# Designing a nanobody against a DUF5615 domain-containing protein

The target is a DUF5615 domain-containing protein from unclassified Bacteroidota.

Target sequence: MKFLIDVCLGVLIEKKLSESFNYDFKNIRDIDSQMEDTNILKIAYNEKRIIITSDKDFGELIFKNKMKHHGILLLKFDDLPFNNRVDAIINILKNYNKYLDNNFCVYHNNKLRIKKL

Starting nanobody, numbered sequentially along the chain: DVQLVESGGGSVQAGGSLRLSCAASGKTDDIIIMGWFRQAPGKEREGVAAGDRYTGDTYYADSVKGRFTVSLDNAENTVYLQMNSLKPEDTALYYCAARDHLGGSPLSPENYDYWGQGTQVTVSS

A model of the two together, with the target as the first chain:
Amino acid sequence: MKFLIDVCLGVLIEKKLSESFNYDFKNIRDIDSQMEDTNILKIAYNEKRIIITSDKDFGELIFKNKMKHHGILLLKFDDLPFNNRVDAIINILKNYNKYLDNNFCVYHNNKLRIKKL
Amino acid sequence: DVQLVESGGGSVQAGGSLRLSCAASGKTDDIIIMGWFRQAPGKEREGVAAGDRYTGDTYYADSVKGRFTVSLDNAENTVYLQMNSLKPEDTALYYCAARDHLGGSPLSPENYDYWGQGTQVTVSS
């Protein structure tokens, strides 16, 4: 599985994910830490990567503006302590990875949902 | 937002079979798992069987394994429960349920958001 990690998740989460999985992770921070969301989507689509982000603006780009994607995991967990945020992402990528491909998924209040157009 | 309507309940003798159906309507595209639950008089509601619309995975209570089969028709937004080799202890009000999220057991009723009104299954000796 191939992922593109948005800068909003932070360097410590980026490190924890690469240590926990043999997935192909690409970090936007390593390309352009100020990259616009539309360009993030283009890279992820062209490289067949699932975007991991906490930026809610991706919802508008997908559902209102109809931009293409290969999967988006939107994490609404800013109210959680750091370790709980790490545990949530690790649990999703370990146990629910087969739901992520080509889907817009939202994690909020300990529940993972799939949003449809 | 989701309406669930069960059908197919009734009375049979022990050893008999019944097939329950549950049709979902409304905002059904978000549903990930559909399940069957039952409640006998004086007992708690318990999970019977469930099916995952995305993976095709199925889940069964130990008491029904080998006798009951859950199946899904995603085009018709319908879940079925084929109940074979019925026993008197299978007598209960059977509920269809649906959930639009992942998290927690597919057989635990607290993890389901949408419920039907139930259909009675009675198995006589």

Every structure and binding effect described here is predicted by computation, not measured.

## Phenylalanine in place of His101

What does this CDR3 substitution do to the starting binder?

Result: It is predicted to be beneficial, and the design becomes the incumbent. Both rings lie against target Lys111 and Arg113. Phenylalanine may better suit their long carbon stems and offer a better aromatic face to their positive charges.

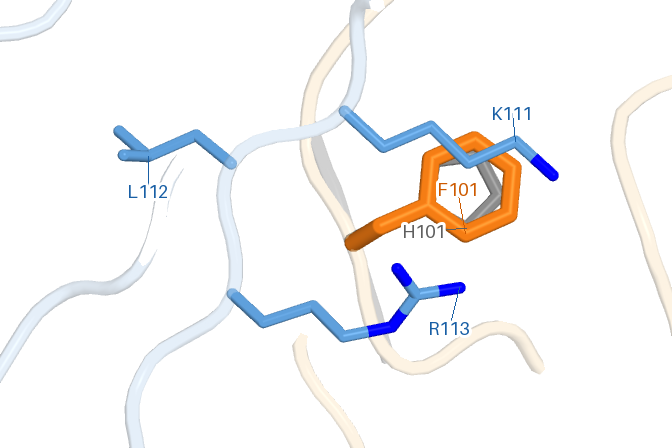
Phenylalanine (new, orange) in place of binder His101 (old, gray), with target Lys111, Leu112 and Arg113 in blue. Only one of the repeated predictions is pictured each time, with dashes for its possible hydrogen bonds; only those that persist from model to model count as bonds in the text.

## Lysine in place of Thr55, tyrosine in place of Phe101

How does the binder fare with a new charge in CDR2 and a hydroxyl in CDR3?

Result: By the model, it is less likely to bind, so the incumbent stays. Position 55 still meets target Lys98 and Tyr99, and position 101 keeps its partners. Repulsion from Lys98 is plausible, but neither substitution is isolated.

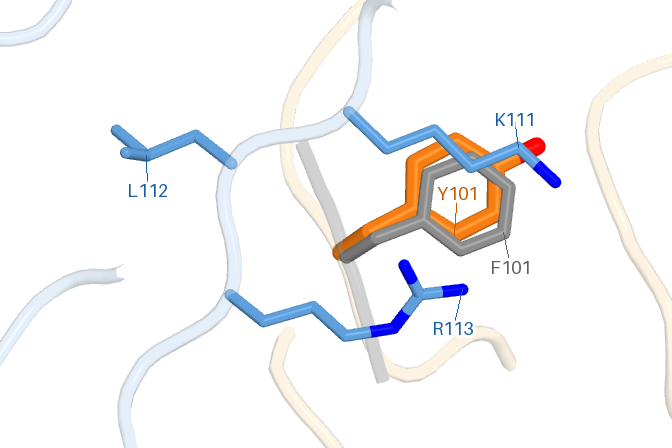
Tyrosine in place of binder Phe101, beside target Lys111 and Arg113.

## Leucine in place of Ile32

Does moving a side-chain branch in CDR1 matter?

Result: The substitution is predicted to be neutral and is not kept. Isoleucine rests against target Ile114, whereas leucine only grazes Ile114 and Leu112, suggesting some tolerance in this hydrophobic contact.

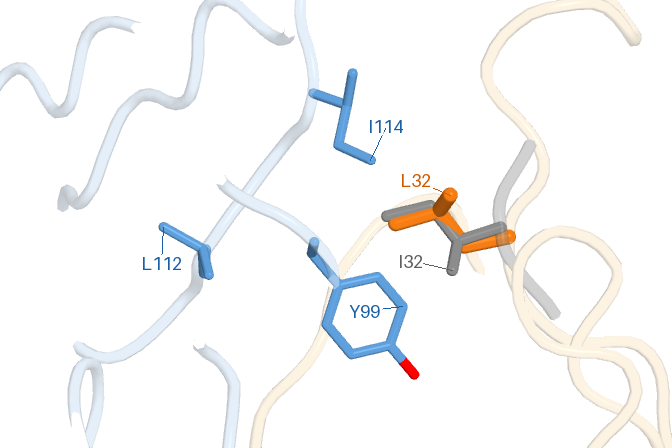
Leucine in place of binder Ile32, near target Tyr99, Leu112 and Ile114.

## Glycine in place of Asp52, methionine in place of Leu102

What if CDR2 loses a side chain while CDR3 gains a more flexible one?

Result: The pair is predicted to be strongly deleterious and is dropped. In the incumbent, Asp52 hydrogen-bonds to target Tyr99, and Leu102 nestles among target Tyr96, Tyr99 and Leu112. The new complex cannot be placed reliably, so its contacts offer no explanation.

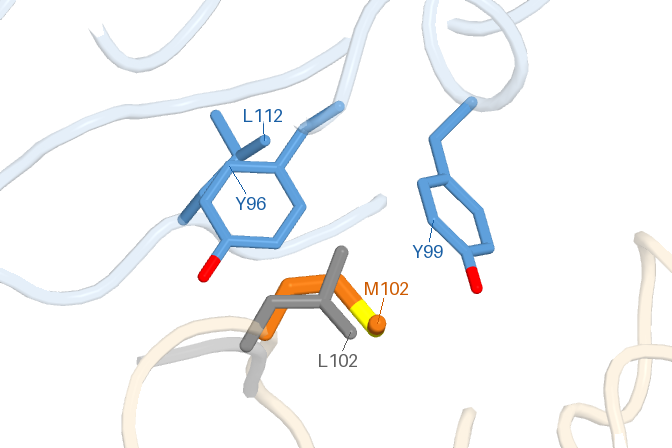
Methionine in place of binder Leu102, with target Tyr96, Tyr99 and Leu112.

## Arginine in place of Asp30, leucine in place of Phe101

What follows from reversing a CDR1 charge and removing a CDR3 ring?

Result: Binding becomes far less likely, by the model, and the incumbent stands. Asp30 only skims the target, while arginine reaches target Ile114 and brings its positive charge near Lys116. Leucine retains the ring's partners, but binder Asp57 loses its salt bridge to target Lys98. Repulsion and lost aromaticity may both contribute.

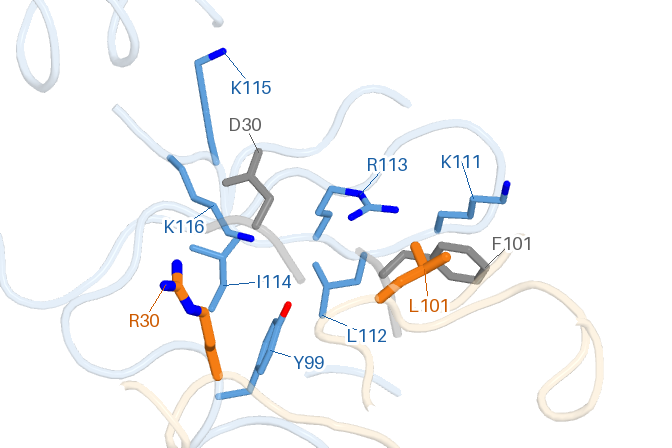
Arginine and leucine in place of binder Asp30 and Phe101, with target Lys111, Arg113, Ile114 and Lys116.

## Aspartate in place of Phe101

How does an acid fare at this CDR3 position?

Result: It is predicted to be strongly deleterious, so phenylalanine stays. An acid might seem a natural partner for target Lys111 and Arg113, yet no dependable arrangement emerges. These residues apparently favor a broad ring over a short, oppositely charged side chain here.

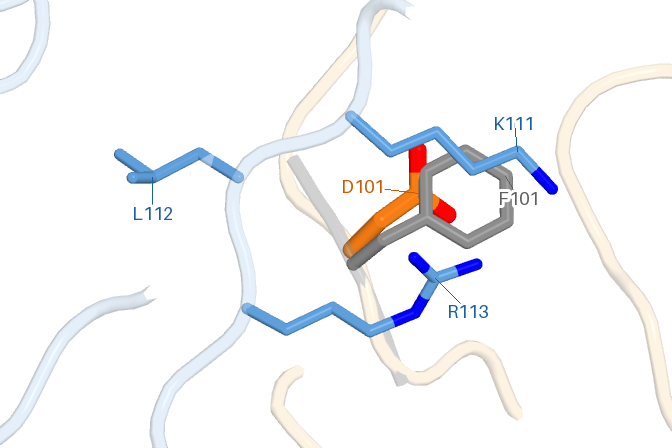
Aspartate in place of binder Phe101, with target Lys111 and Arg113.

## Glutamate in place of Asp30, isoleucine in place of Gly103

What do a longer CDR1 acid and a new hydrophobic CDR3 side chain bring?

Result: This design is more likely to bind, by the model, and becomes the incumbent. Where aspartate hardly reaches, Glu30 forms a salt bridge with target Lys115 and a hydrogen bond to the Lys116 backbone. Ile103 settles against target Tyr96, Tyr107 and Leu112, where glycine offers little contact. Either could account for the gain.

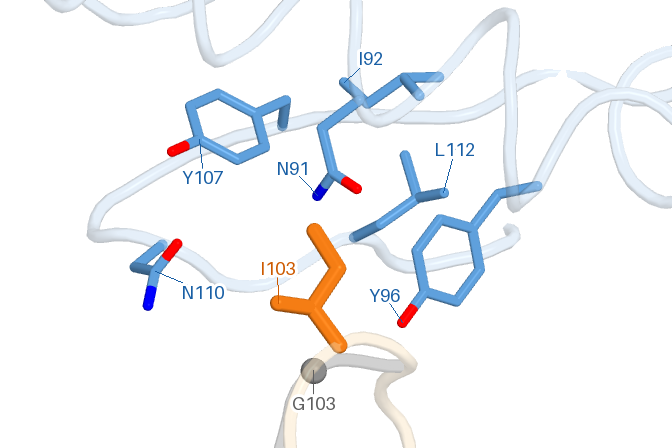
Isoleucine in place of binder Gly103, near target Tyr96, Tyr107 and Leu112.

## Lysine in place of Leu102, tyrosine in place of Gly104

How does CDR3 respond to an added charge and another ring?

Result: The predicted effect is strongly deleterious, and neither is kept. Lys102 hydrogen-bonds to target Tyr99 but loses leucine's packing with Leu112. Tyr104 engages target Asn110 and Lys111, where glycine only brushes Tyr96, and binder Phe101 leaves target Arg113. Putting charge in a hydrophobic site is one likely cost.

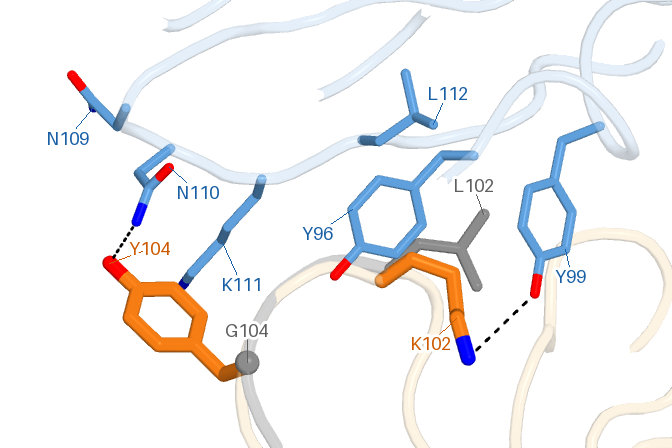
Lysine and tyrosine in place of binder Leu102 and Gly104, with target Tyr96, Tyr99, Asn110 and Leu112.

## Tyrosine in place of Asp29, tryptophan in place of Tyr54

What comes of more aromatic bulk in CDR1 and CDR2?

Result: The combination is predicted to be deleterious, leaving the incumbent unchanged. Position 29 remains marginal to target Lys116. Trp54 keeps target Tyr99 and adds Ile114, but lacks tyrosine's hydrogen bond to Asn103. Binder Glu30 and Phe101 lose target Lys116 and Arg113, respectively, so the bulk may disturb other contacts.

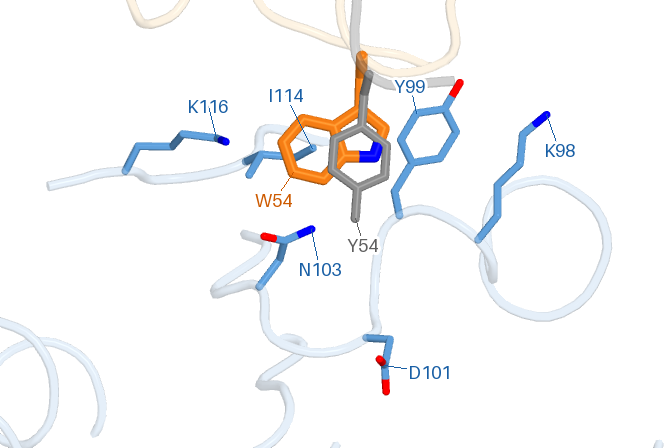
Tryptophan in place of binder Tyr54, near target Tyr99, Asn103 and Ile114.

## Glycine in place of Ile103, isoleucine in place of Pro106

What happens when CDR3 regains its glycine and gives up a proline?

Result: The pair is predicted to be beneficial, giving a new incumbent. Gly103 surrenders isoleucine's packing with target Tyr96, Tyr107 and Leu112, and neither residue at 106 contacts the target consistently. Binder Asp29 gains target Lys116, while binder Tyr54 trades target Asn103 for Ile114. The contacts do not clearly explain the gain; altered loop flexibility might.

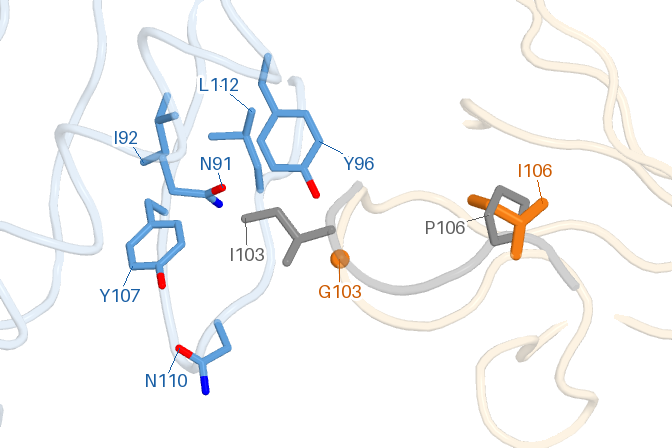
Glycine and isoleucine in place of binder Ile103 and Pro106, with target Tyr96, Tyr107 and Leu112.

## Isoleucine in place of Thr55

Does exchanging this CDR2 hydroxyl for hydrocarbon make a difference?

Result: By the model, binding is about equally likely, and threonine stays. Both residues lie against target Lys98 and Tyr99. Binder Asp57 loses its salt bridge to Lys98, which suggests that this bridge alone is not decisive.

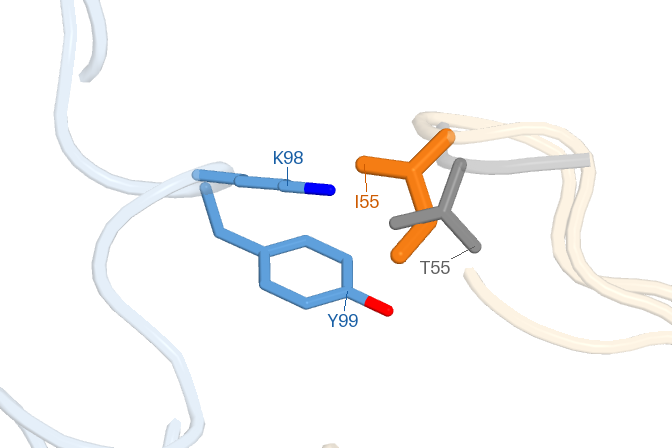
Isoleucine in place of binder Thr55, beside target Lys98 and Tyr99.

## Threonine in place of Glu30, tyrosine in place of Ile32

What if CDR1 sheds an acid and acquires a ring?

Result: The design is far less likely to bind, by the model, and is set aside. Tyr32 keeps isoleucine's contact with target Ile114, hydrogen-bonds to its backbone and reaches Lys116. Thr30, however, loses glutamate's hold on target Lys115 and Lys116, which may outweigh those additions.

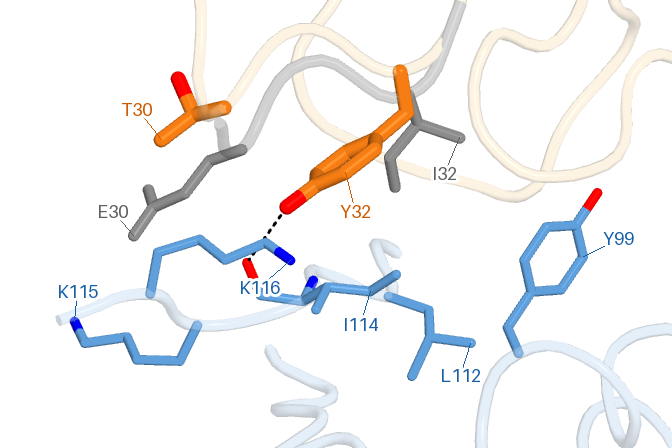
Threonine and tyrosine in place of binder Glu30 and Ile32, with target Ile114, Lys115 and Lys116.

## Leucine in place of Phe101

How does this CDR3 substitution fare by itself?

Result: It is predicted to be strongly deleterious, so Phe101 remains. With the ring against target Lys111 and Arg113 gone, the model finds no trustworthy placement. Hydrophobicity alone seems insufficient here.

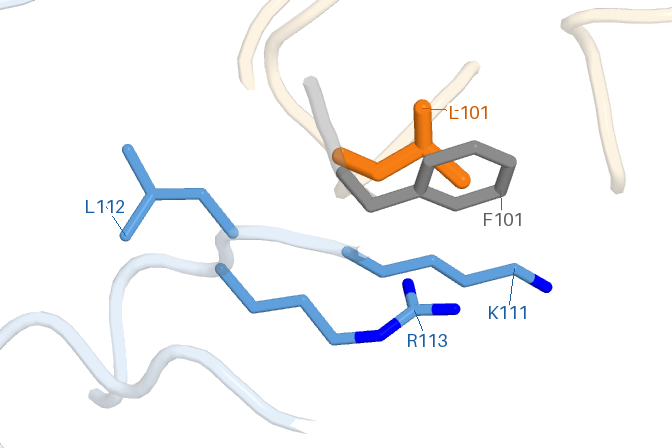
Leucine in place of binder Phe101, with target Lys111 and Arg113.

## Aspartate in place of Glu30, histidine in place of Phe101

What does restoring these starting residues in CDR1 and CDR3 do?

Result: The model makes binding far less likely, and the incumbent holds. Asp30 keeps the hydrogen bond to the target's Lys116 backbone but loses the packing and the Lys115 salt bridge, probably for lack of reach. Histidine still meets target Lys111 and Arg113, though the earlier direct comparison favors phenylalanine.

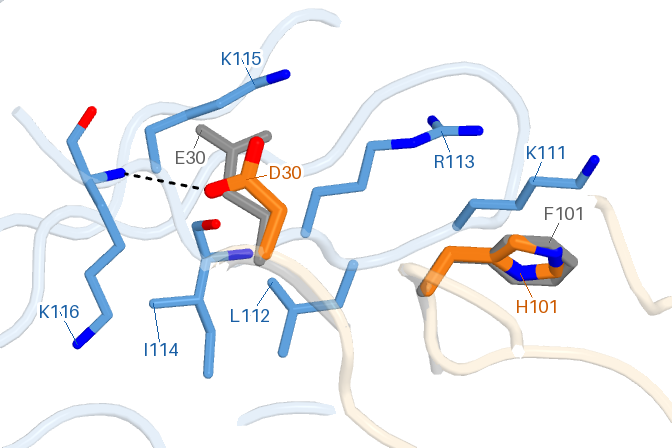
Aspartate and histidine in place of binder Glu30 and Phe101, with target Lys111, Arg113, Lys115 and Lys116.

## Glutamine in place of Thr55, phenylalanine in place of Leu102

How do larger side chains do at these CDR2 and CDR3 positions?

Result: Together they are predicted to be strongly deleterious, and both are discarded. Gln55 keeps target Lys98 and Tyr99, and Phe102 keeps target Tyr96, Tyr99 and Leu112. Binder Asp57 loses its salt bridge, but that also occurs in a neutral design, so the contacts leave the large drop unexplained.

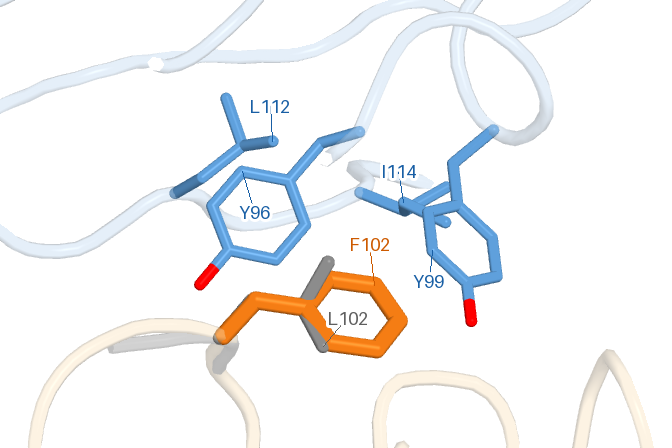
Phenylalanine in place of binder Leu102, among target Tyr96, Tyr99 and Leu112.

## Threonine in place of Asp52, phenylalanine in place of Leu102

What if the same ring accompanies a different CDR2 substitution?

Result: This design is also far less likely to bind, by the model, and is not adopted. Phe102 keeps leucine's partners, while the hydrogen bond to target Tyr99 passes from binder position 52 to Thr55. Binder Ile32 and Asp57 lose target Ile114 and Lys98, respectively. The ring may fit poorly, although it is never tried alone.

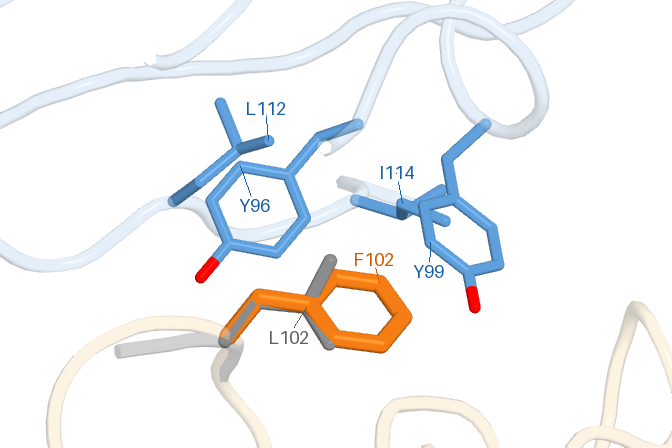
Phenylalanine in place of binder Leu102, with target Tyr96, Tyr99, Leu112 and Ile114.

## Glutamine in place of Glu30

What happens when this CDR1 side chain keeps its length without its charge?

Result: The substitution is predicted to be deleterious, so glutamate stays. Glutamine merely brushes target Lys116, losing the backbone hydrogen bond and the Lys115 salt bridge. This single substitution suggests that the charge itself matters.

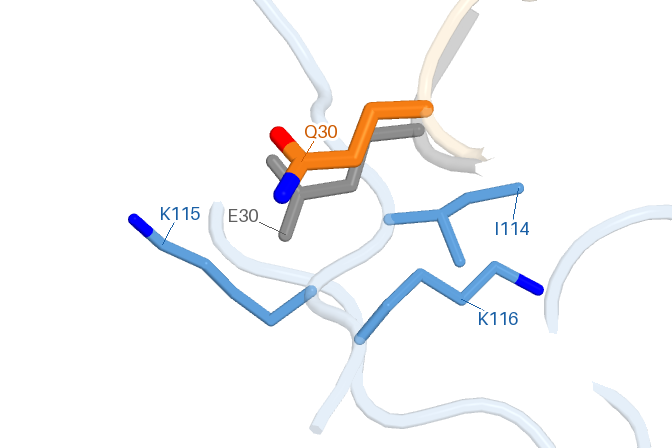
Glutamine in place of binder Glu30, near target Ile114, Lys115 and Lys116.

## Glycine in place of Asp29, threonine in place of Leu102

How does the binder respond to smaller residues in CDR1 and CDR3?

Result: The prediction is strongly deleterious, and the incumbent remains. Gly29 loses most of aspartate's contact with target Lys116, and binder Asp57 loses its salt bridge. Thr102 keeps leucine's partners and adds a hydrogen bond to target Tyr99, but may fill this hydrophobic site less well.

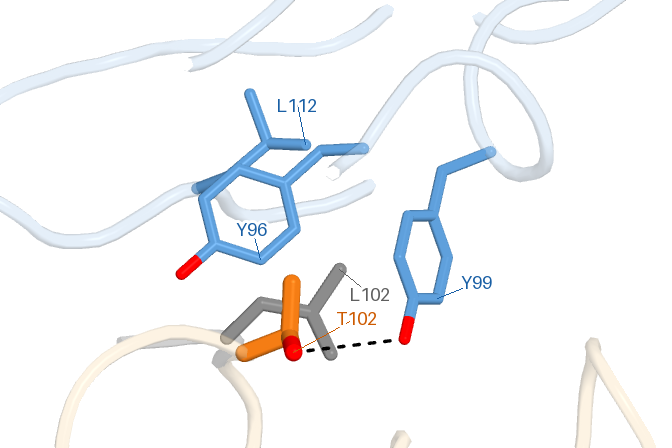
Threonine in place of binder Leu102, among target Tyr96, Tyr99 and Leu112.

## The substitutions carried forward

The best design has glutamate in place of Asp30, phenylalanine in place of His101 and isoleucine in place of Pro106. By the model, it is far more likely to bind than the start, and its interface is predicted with confidence.

Final sequence: DVQLVESGGGSVQAGGSLRLSCAASGKTDEIIIMGWFRQAPGKEREGVAAGDRYTGDTYYADSVKGRFTVSLDNAENTVYLQMNSLKPEDTALYYCAARDFLGGSILSPENYDYWGQGTQVTVSS

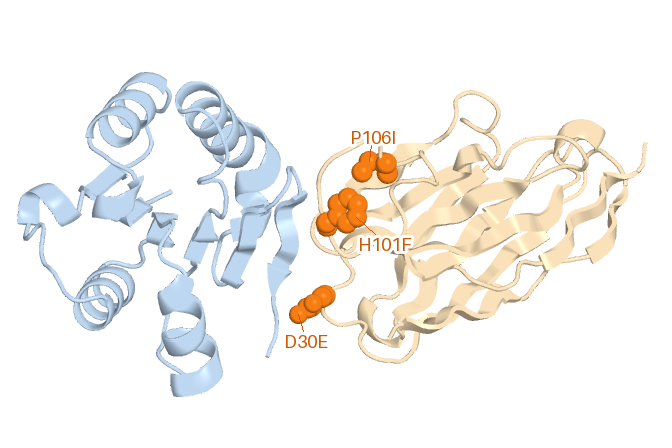
The final complex, with the target pale blue, the binder pale orange and side chains that differ from the start as orange spheres.

## What does this target want from a binder?

Along the target's basic stretch, the predictions favor glutamate at binder position 30, long and charged enough to pair with Lys115, and phenylalanine at 101 against Lys111 and Arg113. They favor leucine at 102, which sits among target Tyr96, Tyr99 and Leu112 and bonds backbone to backbone with Leu112. Every design replacing it fares far worse, though each carries another substitution.

Around these, binder Asp52, Tyr54 and Thr55 meet target Tyr99, and binder Ile32 meets target Ile114. Binder Asp29, Asp57 and Asp100 face target Lys116, Lys98 and Arg113, respectively. Leucine at 32 and isoleucine at 55 are tolerated, and binder Gly103 and Ile106 are favored as a pair despite little contact.

The predictions argue against removing the charge at 30 or the ring at 101 and, less directly, against placing positive charge near the target's lysines or changing the shape or polarity of 102.